# Mutating a minibinder against a bacteriophage T5 Orf172 DNA-binding domain-containing protein

The target is a bacterial protein annotated as bacteriophage T5 Orf172 DNA-binding domain-containing protein.

Target sequence: MLQSFGLYTPHFEFARADDYKARLLEIRARQKDAVKDGLAVTGNTTWSIDGSQTRGRKMVADIQKLLLRAFNAECDDIVEHVRYNNIESSEKRITASRDAISKLGQIMGIGITAGYYRMKIDELHLSFEWQQKKQQEKEEQREARAEMREAAKLAKELENERRKLEKEQSHYENALSKINEQLAAASDDEADAVRERKAQIEKQLEKIDAAFGDVEYREANQRAGYVYVISNIGAFGENVYKIGMTRRLDPMDRIDELGDASVPFKFDDHAMIFSDDAPKLEAALHNAFADKKLNFVNQRREFFNVSLEEIKQVVRDNFDKSVEFVEIPPAEQYRESLLLREASEVHA

Starting minibinder: MSREFFEALAAAFKELIRDMDRSSRSSDDDDDFTEDELENLLDWFSEFMKSFGGDDEKGRKMMEFFSELAKLLLNRLRRRRRRRLDDDDDDDD

The predicted pose of the binder on its target:
Amino acid sequence: MLQSFGLYTPHFEFARADDYKARLLEIRARQKDAVKDGLAVTGNTTWSIDGSQTRGRKMVADIQKLLLRAFNAECDDIVEHVRYNNIESSEKRITASRDAISKLGQIMGIGITAGYYRMKIDELHLSFEWQQKKQQEKEEQREARAEMREAAKLAKELENERRKLEKEQSHYENALSKINEQLAAASDDEADAVRERKAQIEKQLEKIDAAFGDVEYREANQRAGYVYVISNIGAFGENVYKIGMTRRLDPMDRIDELGDASVPFKFDDHAMIFSDDAPKLEAALHNAFADKKLNFVNQRREFFNVSLEEIKQVVRDNFDKSVEFVEIPPAEQYRESLLLREASEVHA
Amino acid sequence: MSREFFEALAAAFKELIRDMDRSSRSSDDDDDFTEDELENLLDWFSEFMKSFGGDDEKGRKMMEFFSELAKLLLNRLRRRRRRRLDDDDDDDD
């Protein structure tokens, strides 16, 4: 997956963090094998000291060890501290270290091999990408747990609503049985009033049956819910809207919760759109306004700098029912605060 | 490049090796120089200084090599020593 914050293109295409970790351990083992097999550094094999190639080879081997340790120590430090903001410079630092070591060792033919250098570059990118994938997996798990919690809340709300409807149905069924007894015993003078009350009871039972149908639908379609369009002109100004989704049976409970979180004024509702596929409608709106997000750093705060007319157009293009929008937000506390502040400034 | 300069480099290098002895480290850690490796370098440096008698190009190049290598190693040993003294960070990942 390409990262959205920079020009970094992943060097590896592993699906899981464990796969990155396994490859990282493998490349480190290959590095140790390269050192053991004499493939990490070059050296002049005919170097001699006062006619002795045996002593010359010992000097080259001694210096090879020192220079390789210097290179490894610097690379390990760079890899340990690699982050998104320094990955490009970290690669350049490894390259500069190789170049400096090889230049110093040149008199004895000592240099870091291209293969060993490549292994250090691969290690750098594997370590960075492993940490990024680990973070991505943690975020995905957090989101999955949040979805499970919301599904459990909805299931409990539906069960509570079903129990409430069962109790109400029982009450009206008992009332219907009692009114039928009264009708059977009623005189001609009383019968019309009893029939009227019976009709009212039957109407309530029909409403209860319809409500059972609504509960069954919501149980069968977990994607059904509300897409909301809300503003807070006192906190964020005009033409800034939050566009979100809730599966709650009463969506205003969600809006009220948003007003409790660290904002000076309540949110104003511009539209509350019931959809058989609320996530699809929310995604269409978020995609249409992706480049107009107010906060690119914290994506959970999905506020957009757009006009209400732009929002209406996207809803018309992606939803098959007409939606009424509230054009002018009440914003009562904000407007009252402006009036009180202006009165205070006049008396100064 | 003066003899006095190289004598100062050798003295500084011996001081750093002495500090390694106090730490009692002689392991095969890939990132840490061993006492033996640094002593071998000093032996090569001492031998070169004994045989250096001319103004030839090979002698001048070897002098430059030892000077630059000693500077690199001294810098690395001093940075490693500072990091060990300051490293109390706890990585909880």

All structures and binding changes here are computed predictions, not measurements.

## D30I, S51R and K58Q

In the binder, loop residue D30 hydrogen-bonds through its backbone to target R69, S51 has no steady partner, and K58 grazes target S48.

Q: Would D30I, S51R and K58Q leave binding unaffected?

A: No, predicted binding rises, and this variant becomes the parent. R51 forms a salt bridge with target D50, Q58 hydrogen-bonds to the target's S48 backbone, and I30 brushes target K65. The pose shifts, bringing binder I17 against target L66 and binder M20 against target R69 and A70, while binder D31 leaves the like-charged target D76. Better charge pairing and added packing may both help.

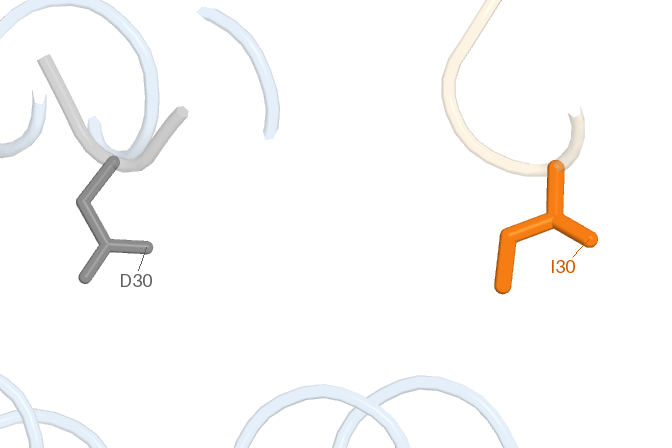
D30I with the old binder laid onto the new pose, the old side chain gray and the new orange; target residues, blue in close-ups, are too distant to appear. These views use one predicted model apiece and draw its polar contacts as dashes; the text follows the consensus of the predictions, so the two can differ.

## R25E, E47D and L69A

Binder R25 skims target E80, E47 pairs with target R55 near the like-charged D50, and L69 rests against target L66 and L104.

Q: Are R25E, E47D and L69A tolerated without loss of affinity?

A: No, predicted affinity falls sharply, and no reliable complex emerges. Alanine may leave a hydrophobic gap, and the shorter aspartate may struggle to reach target R55.

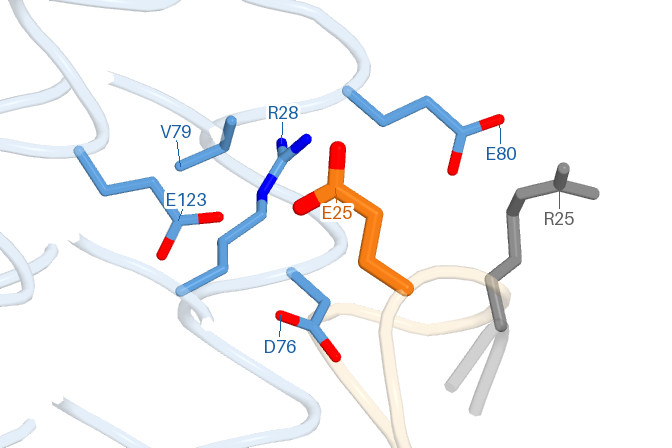
R25E laid onto the parent's pose, with target R28, D76, V79, E80 and E123.

## M20F, D32R and W44Y

Binder M20 lies against target R69 and A70, and D32 forms a salt bridge with that arginine. W44 covers target I49, K58 and M59 and hydrogen-bonds to D62.

Q: Are M20F, D32R and W44Y likely to reinforce the interaction?

A: No, they are predicted to undermine it. F20 keeps the same neighbors, but R32 loses the salt bridge. Y44 still bonds to target D62 and adds a bond to the M59 backbone, yet gives up I49 and K58. Any of these changes could contribute.

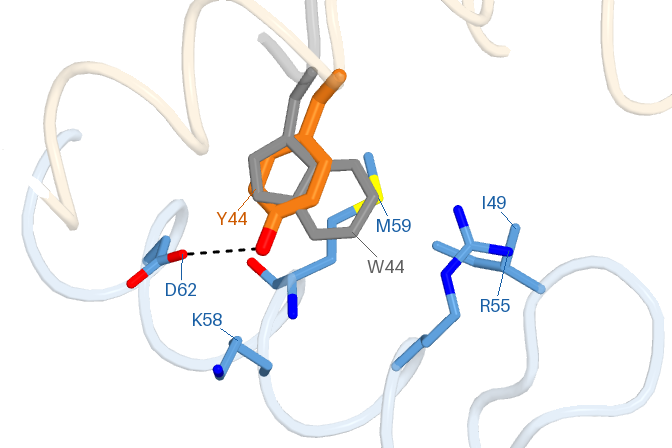
W44Y with target I49, R55, K58, M59 and D62.

## D21W, E37Y and F65W

Binder D21 and E37 form salt bridges with target R69 and K65, respectively. F65 nestles among target I63, L104 and M108.

Q: Does the D21W, E37Y, F65W variant bind less well than the parent?

A: Yes, far less well by prediction, with no dependable placement. Aromatic rings cannot replace the charge pairs, and tryptophan may be too bulky for the hydrophobic patch.

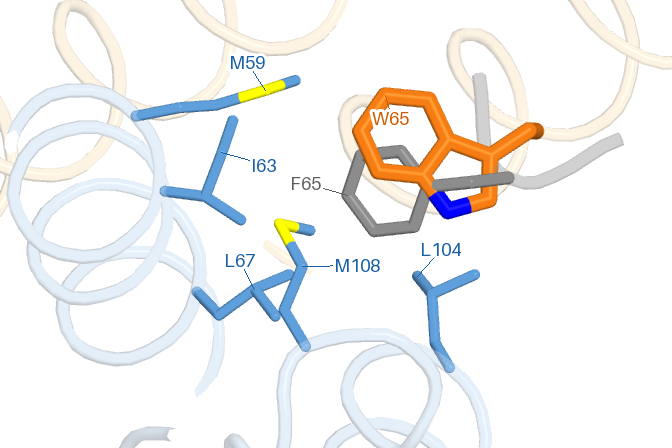
F65W laid onto the parent's pose, with target M59, I63, L67, L104 and M108.

## D21N, F33L and R83Q

Binder D21 pairs with target R69, and loop residue F33 touches target K65, L66 and R69. R83 lies against target H81 and pairs with D77.

Q: Is it true that D21N, F33L and R83Q would leave binding as it is?

A: No, modelled binding improves, making this the new parent. N21 hydrogen-bonds to target R69, L33 touches only K65, and Q83 stays against H81. Binder R76 and R80 now pair with target D77, and binder D87 bonds to target H81. Since the mutated residues themselves lose contacts, the gain may come from this rearrangement along the third helix.

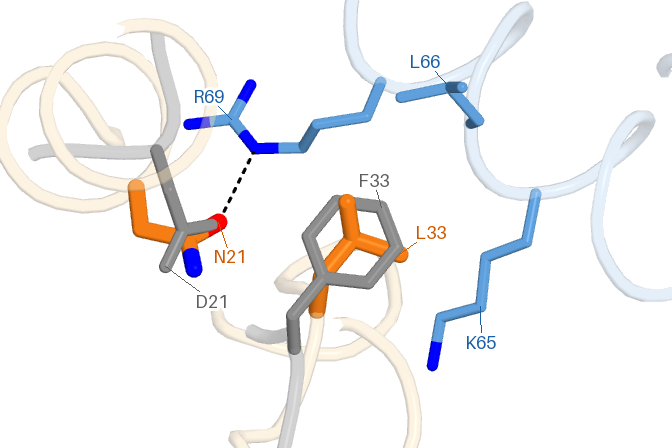
F33L and D21N with target K65, L66 and R69.

## S27K, D32R and W44Y

Binder S27 has no steady partner. D32 pairs with target R69, and W44 spans target I49, K58, M59 and D62.

Q: Can the binder take S27K, D32R and W44Y without losing affinity?

A: Yes, computed affinity is about unchanged, and the parent stays. K27 finds no partner, R32 loses its salt bridge, and Y44 keeps target M59 and D62. Binder D29 gains a salt bridge to target K32, perhaps compensating. This casts suspicion on M20F for the earlier drop with D32R and W44Y, though the parent differs too.

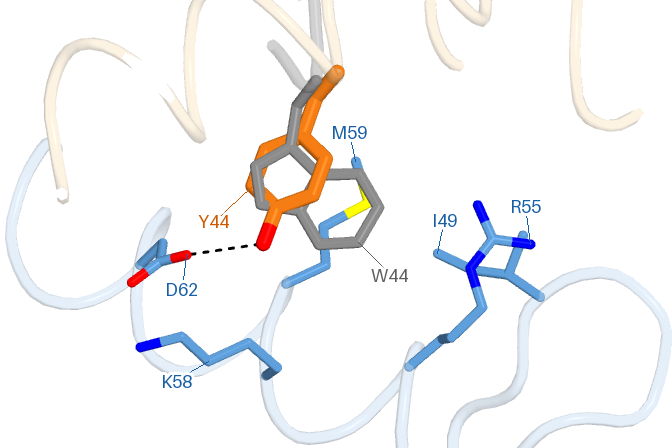
W44Y with target I49, R55, K58, M59 and D62.

## D28T, L41M and F65M

Binder D28 touches target K32, L41 meets target D62 and L66, and F65 sits among target I63, L67, L104 and M108.

Q: Should D28T, L41M and F65M strengthen the interaction?

A: No, the predicted interaction is much weaker, and its geometry is uncertain. Methionine is hydrophobic but flexible, so it may fill these sites less snugly than leucine or a rigid ring.

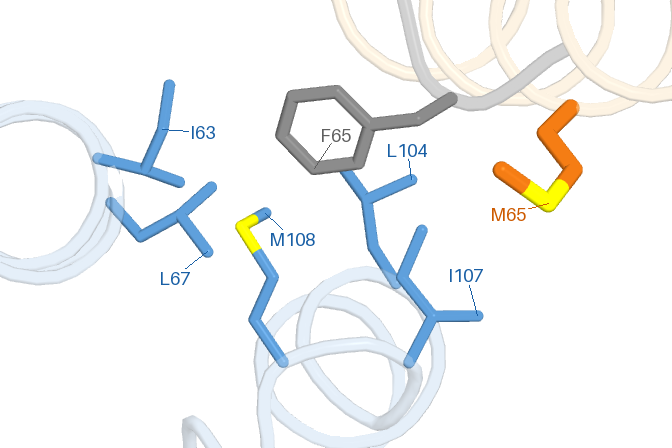
F65M laid onto the parent's pose, with target I63, L67, L104, I107 and M108.

## K61V, F66Y and R79F

Binder K61 just reaches target I107, and F66 leans on target M59. R79 pairs with target E74, close to the like-charged R93.

Q: Does the K61V, F66Y, R79F variant bind more weakly than the parent?

A: Yes, predicted binding is far weaker, with no trustworthy pose. F79 cannot form a salt bridge, and Y66 may push a hydroxyl into greasy surroundings.

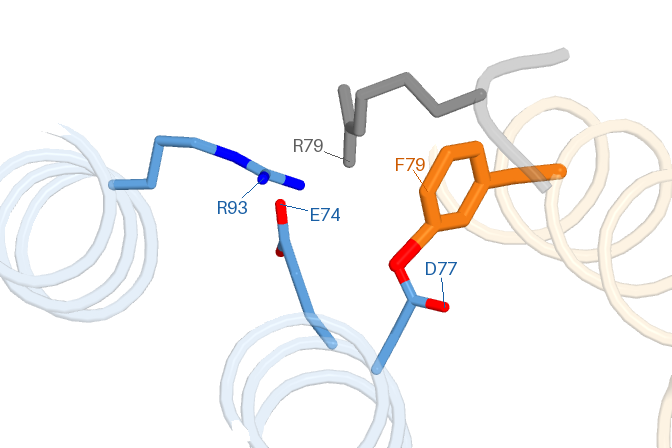
R79F with target E74, D77 and R93.

## E37H, L69A and R80K

Binder E37 pairs with target K65, L69 contacts target L66 and L104, and R80 pairs with target D77.

Q: Would binding be indifferent to E37H, L69A and R80K?

A: No, modelled binding drops steeply, and the binder cannot be placed with confidence. L69A recurs in a large loss, suggesting that the leucine's bulk matters, although histidine also removes the negative charge facing target K65.

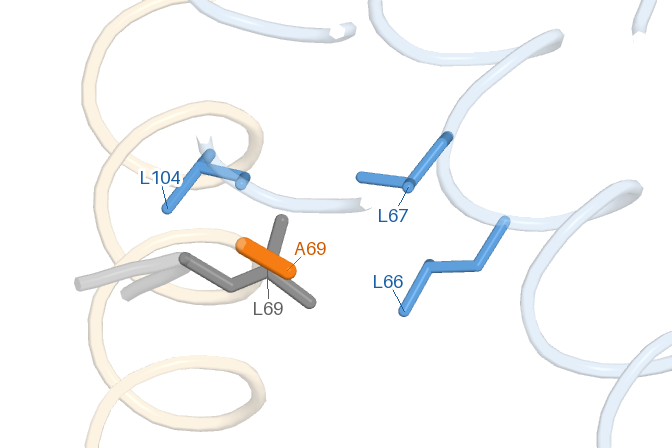
L69A with target L66, L67 and L104.

## S23N, R51M and R76L

Binder S23 grazes target A73, R51 pairs with target D50, and R76 lies over target A73 while pairing with D77.

Q: Does affinity survive S23N, R51M and R76L?

A: No, much of the predicted affinity is lost. N23 and M51 have no steady partners, while L76 touches target A70. Binder L73 gains contact with target L66, but binder I17 loses it. The added hydrophobic contacts probably cannot make up for the missing salt bridges.

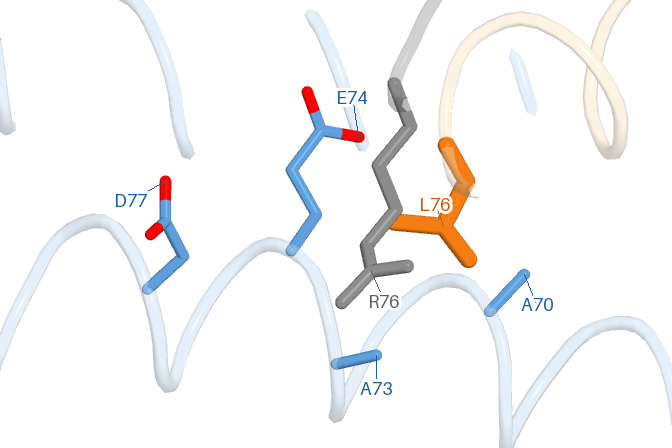
R76L with target A70, A73, E74 and D77.

## E47K, F48M and F65V

Binder E47 pairs with target R55, F48 covers target I49 and M59, and F65 occupies the patch around target I63 and L104.

Q: Are E47K, F48M and F65V likely to tighten the interaction?

A: No, they are predicted to weaken it greatly, leaving no credible complex. Lysine could repel target R55, and valine may underfill the patch. Larger, more flexible and smaller replacements for F65 all accompany large losses, hinting at a need for its shape, though none is tested alone.

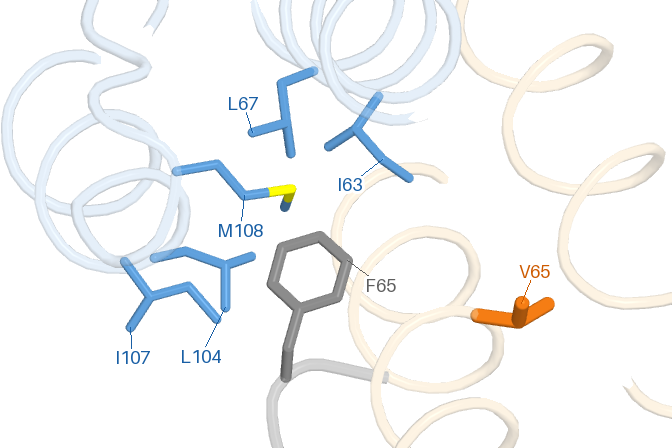
F65V laid onto the parent's pose, with target I63, L67, L104, I107 and M108.

## F48Y, R76G and R79S

Binder F48 contacts target I49 and M59, while R76 and R79 pair with target D77 and E74, respectively.

Q: Does the F48Y, R76G, R79S variant bind less tightly than the parent?

A: Yes, far less tightly by computation, and the pose is unresolved. As in the other variants at positions 76 and 79, positive charge facing the target's acidic stretch is removed, a plausible cause. Glycine may also loosen the helix, and Y48 adds polarity at a hydrophobic contact.

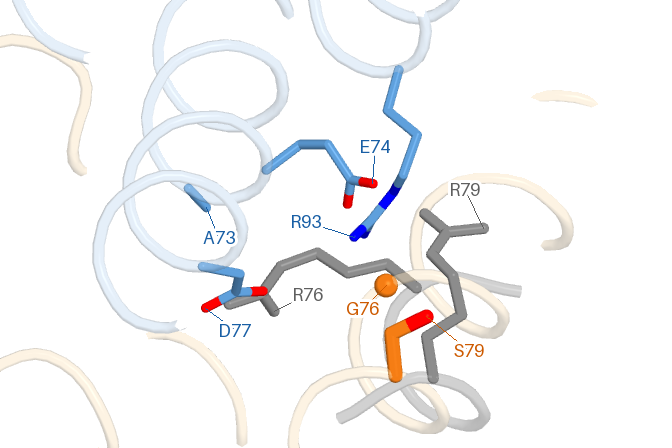
R79S and R76G laid onto the parent's pose, with target A73, E74, D77 and R93.

## N21D, D32A and L73M

Binder N21 hydrogen-bonds to target R69, D32 forms a salt bridge with it, and L73 lightly touches target A70.

Q: Would N21D, D32A and L73M leave binding unaffected?

A: Yes, predicted binding is essentially unaffected, and the parent stays. A32 loses its salt bridge but keeps a backbone bond to target K65, while M73 has no steady partner. The restored D21 pairs with target R69, so one aspartate may stand in for the other.

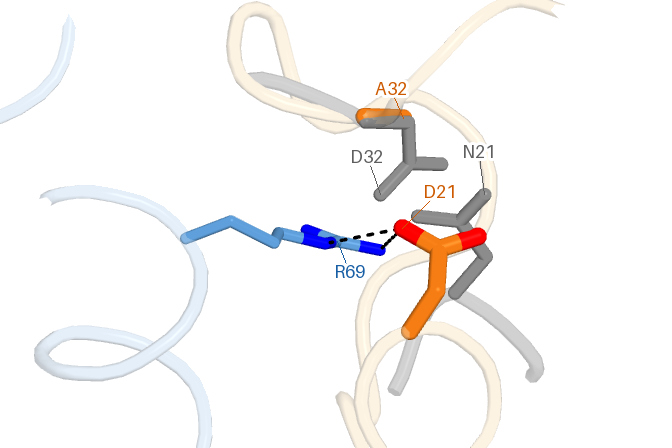
D32A and N21D with target R69.

## What this target wants

The best design carries D30I, S51R and K58Q together with D21N, F33L and R83Q. It has a confidently modelled interface and is predicted to bind far better than the start.

Final minibinder: MSREFFEALAAAFKELIRDMNRSSRSSDDIDDLTEDELENLLDWFSEFMKRFGGDDEQGRKMMEFFSELAKLLLNRLRRRRRQRLDDDDDDDD

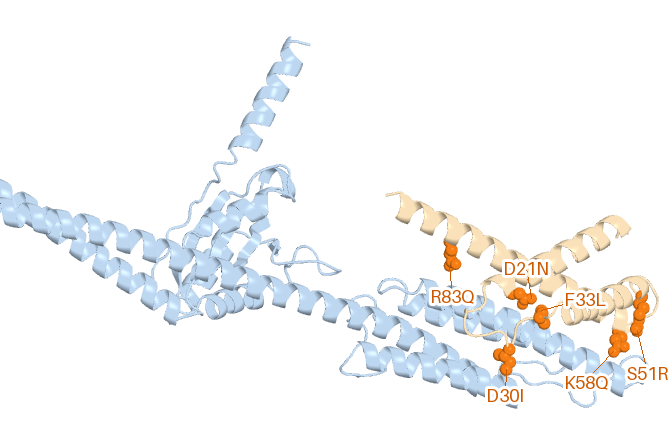
The final complex, with the target pale blue, the binder pale orange and side chains that differ from the start as orange spheres.

Because mutations come in groups, the preferences at single positions are inferences. The predictions favor a hydrophobic center, with binder F65 and L69 against the target's I63, L66, L67, L104 and M108. Beside it, binder F48 and F66 meet target M59, and binder L41 and I17 meet target L66. Position 44 suits an aromatic residue that can hydrogen-bond to target D62, with tyrosine tolerated in one setting.

Around that center, the predictions favor complementary charge: arginines at binder 51, 76, 79 and 80 for target D50, E74 and D77, and glutamates at binder 37 and 47 for target K65 and R55. Target R69 accepts an acidic or hydrogen-bonding partner from binder 21 or 32, and loop position 32 appears fairly forgiving. The changes to avoid, by these predictions, are reshaping binder F65, shrinking L69, adding hydroxyls to F48 or F66, and stripping the arginines that face the target's acidic residues.